The target was Cmr6 from Thermoactinomyces, a RAMP protein of the type III-B CRISPR module. Its site combined hydrophobic side chains on neighbouring strands with loops that offered leucines, backbone hydrogen-bonding groups and basic residues. All structures and binding changes described here came from a computational model judging predicted interfaces, and none was measured.

Target sequence: MIYMKTTSRFIPGMGRPHPVENGVNWHPTLGVPFLPGSSVKGVVRAWAESYNKVDEKTITRIFGPKELEKSAGSVIFFDALPTRHVRLAMDIMTPHHSNYYQGKTKNPHEWETPNPIPFLAVDEGQTFVFAIAPRRLQDQEDLVQVEHWLKEALETMGAGAKTAVGYGRFKKP

Starting minibinder, 66 residues: VKTAVEEYTEFLVELARRLGYDADVKTRPNPNGDVPPPIIVEVIRPGEDDDEDDPDVVKIRVRPRR

Predicted structure:
């Protein structure tokens, strides 16, 4: 199991945040924020495809084909969960429009005084557990590779919502 | 030597207990009628569930006893 600590605010979610609210993904029984195993797999796959220049044959072996076929990859992913109750932070989303900055808005005052939209995020300094397993005993080399990619992806690319603005970054505790 | 599934299951039980739940790894009928544990940690193999599941994701379900 891989322990990683948030170094920025973290929004564990499946996709694009709702315009009015950000969707922290809450575990339905445990009541804690979590990143589903499918999301963990997606983070590692994106890292391998875009940042590591890994060949397509290796990607297909490890993660399976892109289509929703019955073909499975060589590595199994678990839900990422915190080690205990996390500290939450309230953050603010301000709906800004590019039209104002391009000088095309008819009503620039409206754009300069947007209503702030509060949302919850996991605070920095929170420890999460990430887990992966080989599908078969012979998949141990692929497991080791995915473990390295997962750590690199979490430190550099991030996970969850708003990674482009620095959310969802991790380090070793 | 523990498997990754066994390790993660132990972590889930420990986490559930830290969160204030009474957790058990497997549910068995109790012939004495003791109160069942409120949470069952159940491992679902990849591809055993419906079309929602990614075949590369082991789903470990934490749920109330049936």
């Amino acid at each position: 199991m891989i322990y990683m600590k948030t170094t920025s605010r973290f929004i564990p979610g499946m996709g694009r945040p709702h315009p009015v609210e950000n969707g922290v993904n809450w575990h339905p029984t445990l009541g804690v924020p979590f990143l589903p195993g499918s999301s963990v797999k997606g983070v590692v796959r994106a890292w391998a495809e875009s940042y590591n220049k890994v060949d397509e044959k290796t990607i297909t072996r490890i993660f399976g084909p892109k289509e929703l076929e019955k073909s499975a990859g060589s590595v199994i992913f678990f839900d990422a969960l915190p080690t205990r109750h996390v500290r939450l932070a309230m953050d603010i989303m301000t709906p800004h429009h590019s039209n104002y900055y391009q000088g095309k808005t008819k009503n620039p005052h409206e754009w300069e005084t947007p209503n702030p939209i509060p949302f919850l995020a996991v605070d920095e300094g929170q420890t999460f557990v990430f887990a992966i397993a080989p599908r078969r005993l012979q998949d141990q080399e692929d497991l080791v590779q995915v473990e390295h990619w997962l750590k690199e992806a979490l430190e550099t690319m991030g996970a969850g919502a708003k990674t482009a603005v620095g959310y969802g970054r991790f380090k070793k505790p | 030597v523990k498997t990754a599934v066994e390790e993660y299951t132990e972590f889930l039980v420990e986490l559930a207990r830290r969160l204030g739940y009474d957790a058990d790894v497997k549910t068995r009928p109790n012939p004495n009628g003791d109160v069942p544990p409120p949470i069952i940690v159940e491992v679902i193999r990849p591809g055993e569930d419906d079309d929602e599941d990614d075949p590369d994701v082991v789903k470990i379900r934490v749920r109330p006893r049936r």

The first variant, Y8F/L19F, changed two residues in the binder's first helix. Tyr8 had rested on target Phe78 and Ala131 and hydrogen-bonded to the Asp79 backbone, while Leu19 had touched target Leu30, Val32, Arg84 and His85. The result was predicted to be a far poorer binder than the start, which remained the working design. No reliable pose emerged. The missing hydroxyl, the bulkier ring at position 19, or both may have been responsible.

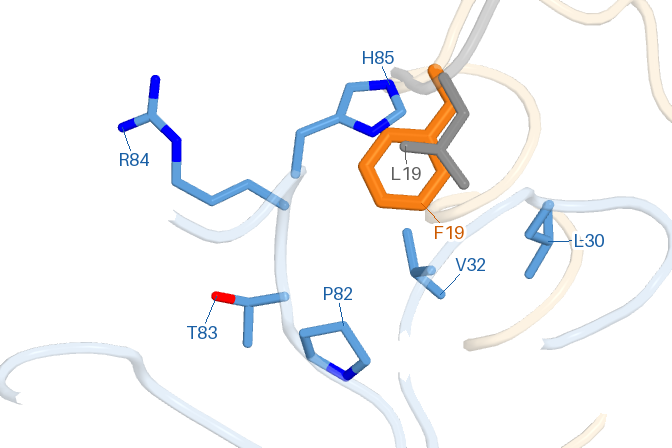
L19F is shown with target Leu30, Val32, Arg84 and His85, the old side chain in gray, the new in orange and target residues in blue. Throughout, dashed lines are the polar contacts of just the one model drawn; the text follows the consensus of the predictions, so the two can differ.

L15M/D56Q replaced binder Leu15, which lay against target Leu81 and Thr83, and loop residue Asp56, whose contacts included salt bridges to target Lys41 and Arg135. Versus the working design, this variant was modelled as the weaker binder. It could not be placed with confidence. Neutral glutamine cannot form those salt bridges, although the more flexible methionine may also have contributed.

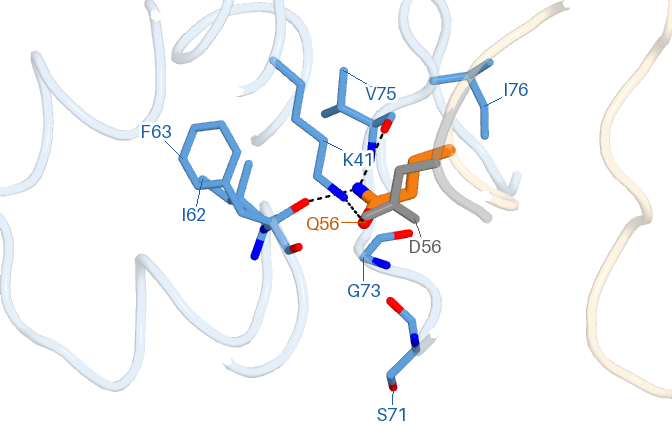
D56Q is shown among target residues including Lys41, Gly73 and Ile76.

L19S/I60F changed binder Leu19, seated against target Leu30 and Val32, and Ile60 in the third strand, which grazed target Phe78. Under these changes, the interface was expected to weaken. The pose was uncertain, but serine was plausibly too small and polar to cover the patch that leucine had filled. Phenylalanine's share could not be separated.

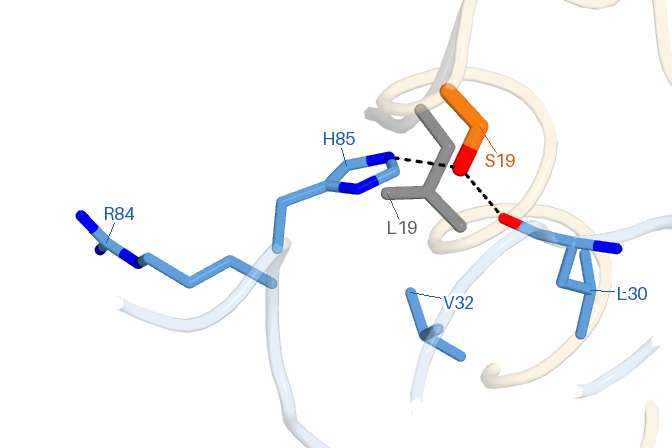
L19S is shown beside target Leu30, Val32, Arg84 and His85.

L12Y/P55Q altered the binder's helical Leu12, which brushed target Leu30 and Leu81, and its loop residue Pro55, whose backbone hydrogen-bonded to target Arg135. Predicted binding was on par with the working design, and the pair was not kept. Tyr12 packed against target His27, Leu30 and Leu81, while Gln55 made no lasting contact. Binder Ile39 and Val62 lost contacts around target His27 and Thr29, so gains and losses may have cancelled.

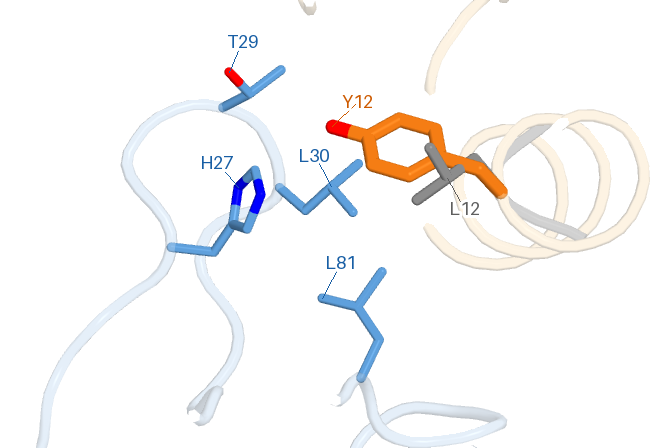
L12Y is shown with target His27, Thr29, Leu30 and Leu81.

A16E/V57M changed binder Ala16, a helix residue just touching target Leu30, and Val57, a loop residue lying on target Gly37 and Ser38. Against the working design, it was computed to be much the weaker binder. No dependable pose was found. A charge beside a target leucine could have been costly, as could a longer side chain against the target's Gly37 and Ser38.

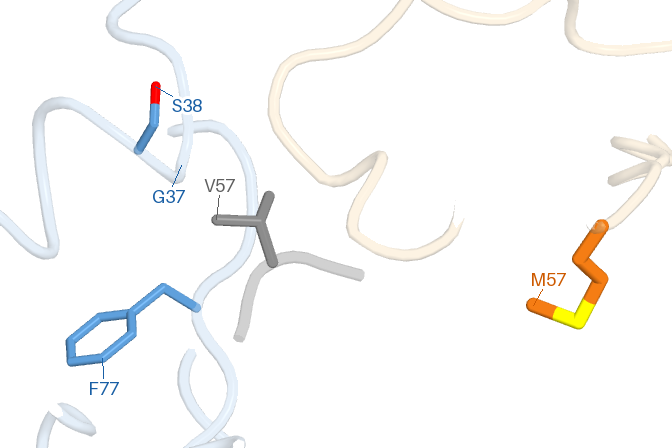
V57M is shown near target Gly37, Ser38 and Phe77, with the variant laid onto the earlier design's pose.

V43P changed a residue in the binder's second strand that had no consistent target contact. With this change, the predicted interface became stronger, and the variant became the working design. Pro43 only grazed target Thr29, but the pose shifted. Binder Asp34 and Pro36 reached target Arg136 and Arg135 respectively, and binder Ile39 moved from target Thr29 to Phe78. Binder Val5 and Asp54 stopped packing against target Phe78 and Lys41. Proline restricts the backbone and removes an amide hydrogen, so it probably acted by reshaping the strand and reseating the binder.

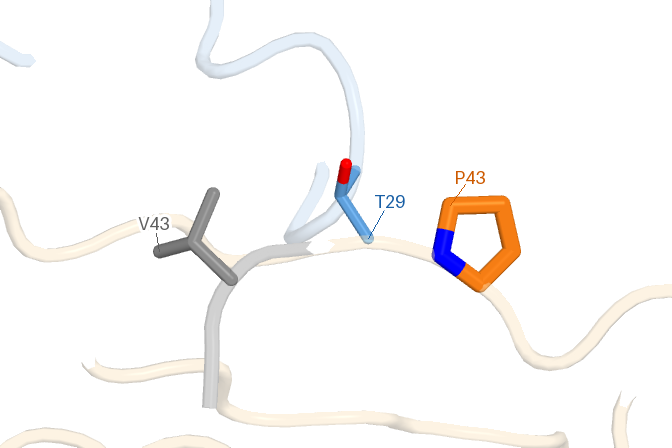
V43P is shown beside target Thr29, with the old binder laid onto the new pose.

A23V/E48D changed Ala23 in the binder's first strand and Glu48 in a loop, neither in regular contact with the target. It was predicted to be a better binder than the working design, and both changes were carried forward. The new residues also stayed off the target. Binder Arg18 gained packing with target Arg84, while binder Phe11 left target Thr83 and binder Asp34 left target Arg136. These contacts did not clearly explain the gain.

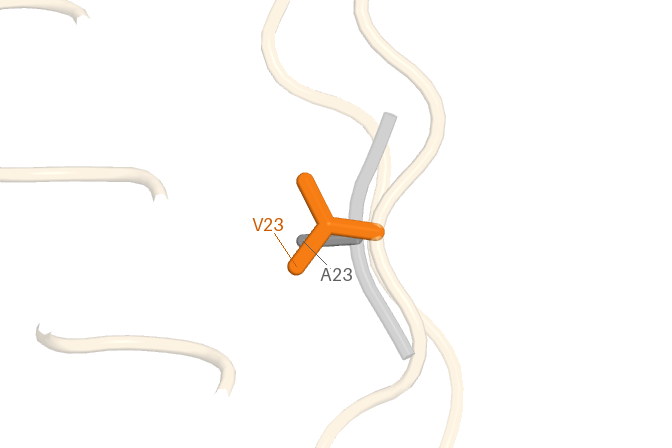
A23V is shown with no target residue close enough to draw.

Y8Q replaced the binder tyrosine that covered target Phe78 and Ala131 and bonded to the Asp79 backbone. Versus the working design, the variant was modelled as by far the weaker binder. It had no trustworthy pose. This single change isolated the importance of Tyr8: glutamine can hydrogen-bond, but presumably could not match the ring's packing or the hydroxyl's reach.

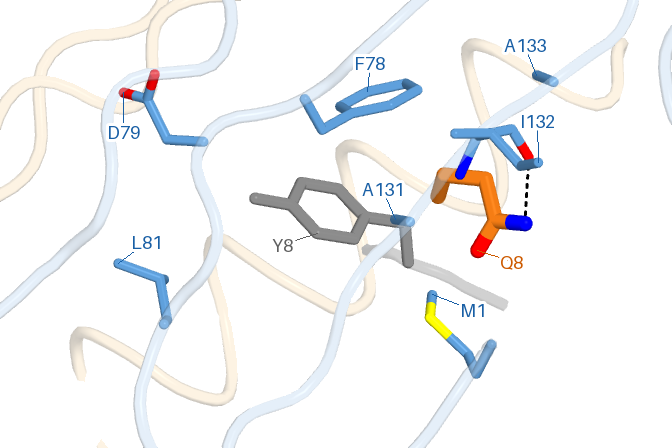
Y8Q is shown among target residues including Phe78, Asp79 and Ala131.

F11L/L19I altered two binder helix residues: Phe11, which touched target Met1, Leu81 and Val129, and Leu19, which now touched target Leu30, Val32 and His85. Under this pair, the interface was expected to become much weaker. No convincing placement remained. Both replacements were hydrophobic, suggesting that size or shape mattered at one or both positions.

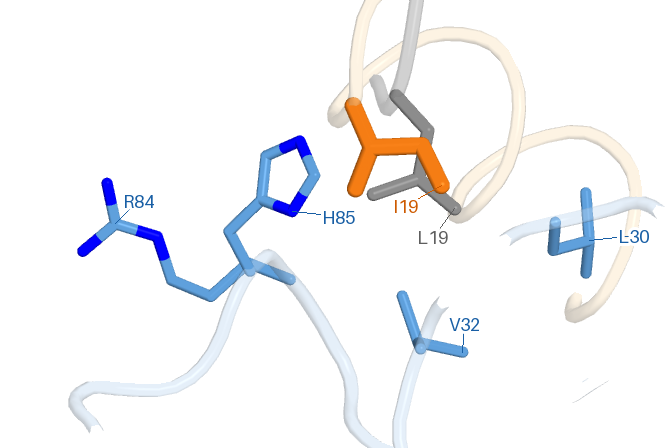
L19I is shown with target Leu30, Val32, Arg84 and His85.

P29R/P43V changed binder Pro29, a loop residue without stable target contact, and restored valine in place of Pro43, which brushed target Thr29. The prediction was a far poorer binder than the working design. Neither new residue held a contact, and the pose shifted again. Some starting contacts returned, but binder Pro36 lost target Ile76 and Arg135, and binder Ile39 lost target Phe78. This supported the idea that Pro43 set the pose, though Arg29 may have added to the loss.

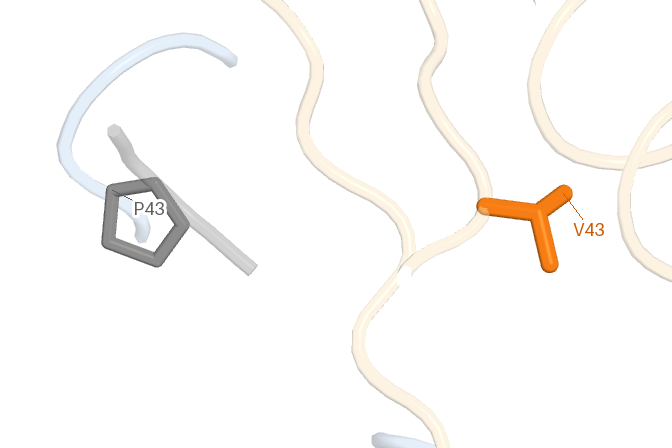
P43V is shown with the old binder laid onto the new pose and no target residue near enough to draw.

L15S/I39R replaced binder Leu15, on target Leu81 and Thr83, and binder Ile39, on target Phe78. Compared with the working design, it was computed to bind much more weakly. Its pose was unresolved. Two hydrophobic contacts had been exchanged for polar or charged groups, and either exchange could have caused the drop.

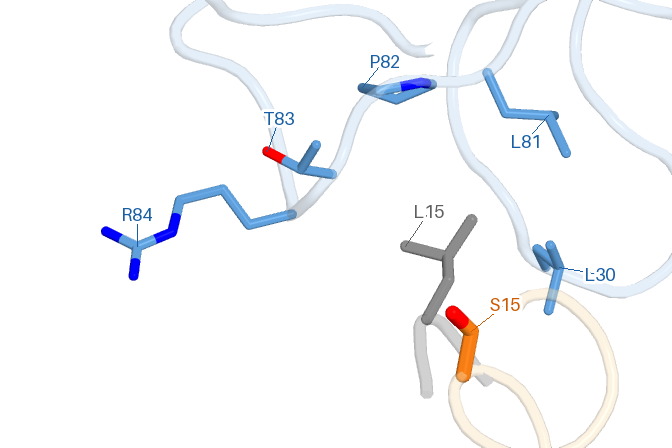
L15S is shown among target residues including Leu30, Leu81 and Thr83.

Y8K/P36W changed binder Tyr8, at target Phe78, Asp79 and Ala131, and the loop's Pro36, which leaned on target Ile76 and Arg135. With these changes, the modelled interface became far weaker. No pose was reliable. Lysine lacks tyrosine's ring and hydroxyl, a likely cost given Y8Q, while tryptophan may also have disturbed the loop.

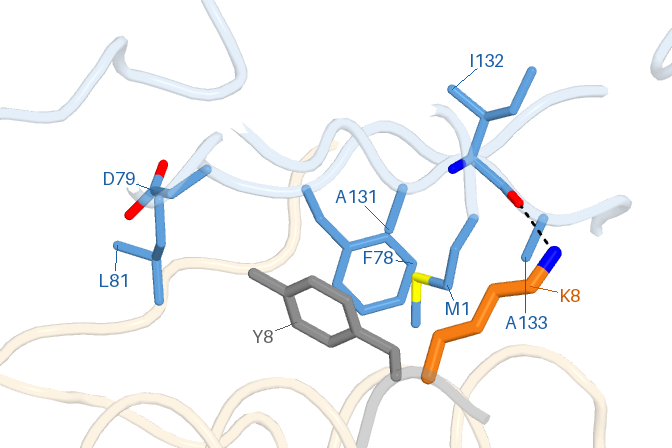
Y8K is shown among target residues including Phe78, Asp79 and Ala131.

Y21F/I39V trimmed two binder strand residues. Tyr21 had touched target Leu30 and hydrogen-bonded to the Thr29 backbone, and Ile39 had rested on target Phe78. The variant was predicted to bind about as well as the working design and was not adopted. Phe21 kept the Leu30 contact, Val39 only skimmed Phe78, and binder Phe11 regained target Thr83. The hydroxyl at position 21 therefore seemed dispensable in this setting.

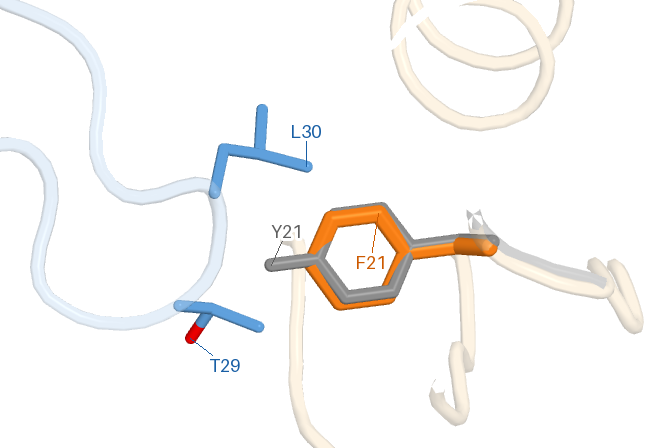
Y21F is shown beside target Thr29 and Leu30.

R28N/G33R changed two binder loop residues that had no persistent target contact. Versus the working design, the variant was modelled as the stronger binder and took its place. Neither Asn28 nor Arg33 engaged the target steadily, so contacts left the gain unexplained. An effect on loop conformation was one possibility.

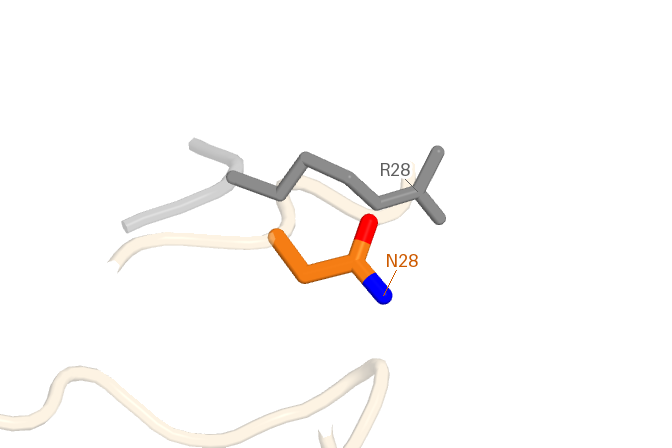
R28N is shown with no target residue within drawing range.

L15Q/V35E replaced binder Leu15, against target Leu81 and Thr83, and the loop's Val35, against target Arg135 and Arg136. Under these changes, the interface was expected to weaken. Glu35 still touched Arg135 and formed a salt bridge with Arg136, but Gln15 kept only Thr83. Binder Leu12 picked up target Leu81, and binder Leu19 lost target His85. The salt bridge apparently did not make up for the lost hydrophobic packing.

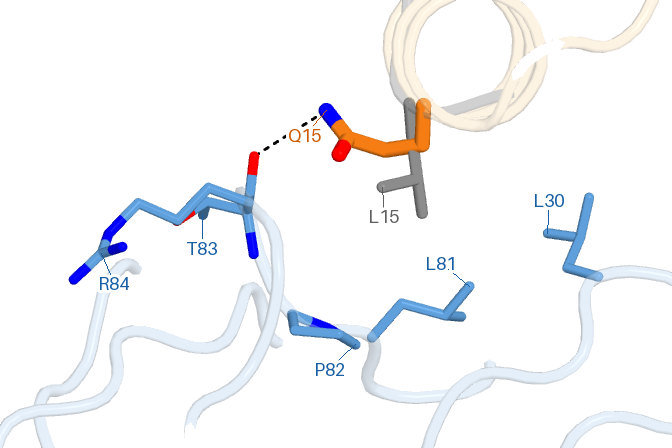
L15Q is shown among target residues including Leu30, Leu81 and Thr83.

P55D changed a binder loop proline that no longer had a regular target contact. Predicted binding was level with the working design, which was retained. Asp55 found no steady partner either, probably explaining the indifference.

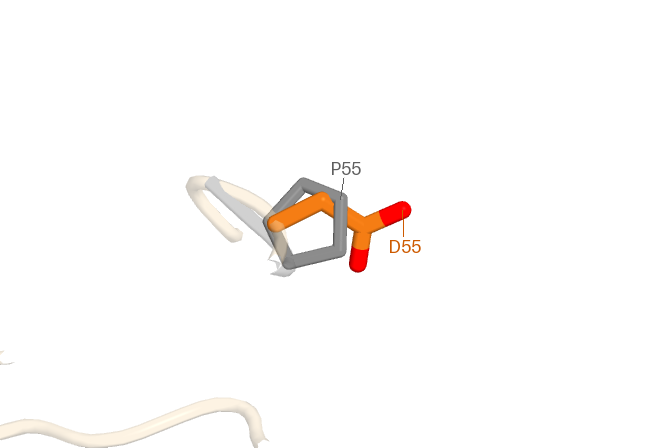
P55D is shown with no target residue close enough to appear.

The best design carried A23V/R28N/G33R/V43P/E48D. It was predicted to bind far better than the start, with a confidently modelled interface.

Final sequence: VKTAVEEYTEFLVELARRLGYDVDVKTNPNPNRDVPPPIIVEPIRPGDDDDEDDPDVVKIRVRPRR

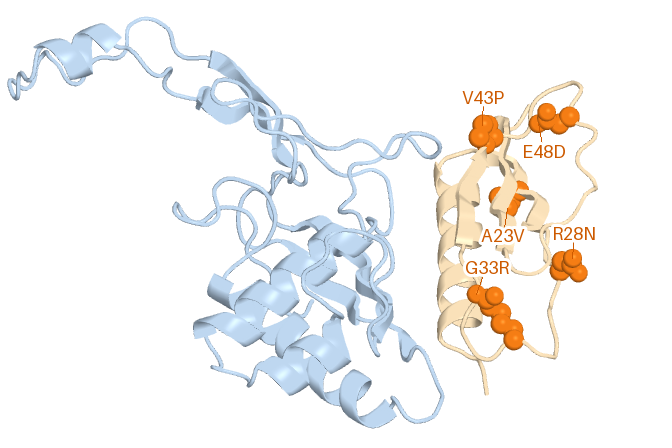
The whole final complex is shown with the target in pale blue, the binder in pale orange and side chains that differ from the start as orange spheres.

Overall, the predictions favored a binder helix presenting tyrosine at position 8 to target Phe78, Ala131 and the Asp79 backbone, phenylalanine at 11 to target Met1, Leu81 and Val129, and leucines at 15 and 19 to the patches around target Leu81 and Leu30. Only Tyr8 among these was changed alone, so support for the others came from paired changes. Binder Arg18 added a hydrogen bond to the target's Thr83 backbone, and position 21 accepted either tyrosine or phenylalanine against target Leu30.

Beyond the helix, the favored pose had proline at 43 and compact nonpolar side chains at 35, 36, 39 and 41, which together covered target Arg135, Arg136, Ile76, Phe78 and the His27–Leu30 loop. The predictions argued against polar or charged replacements at the helix's packing positions, and even conservative swaps at 8, 11, 15 or 19 appeared only in variants expected to bind more weakly. The predicted gains all came from positions with little or no direct target contact, with those helix side chains left in place.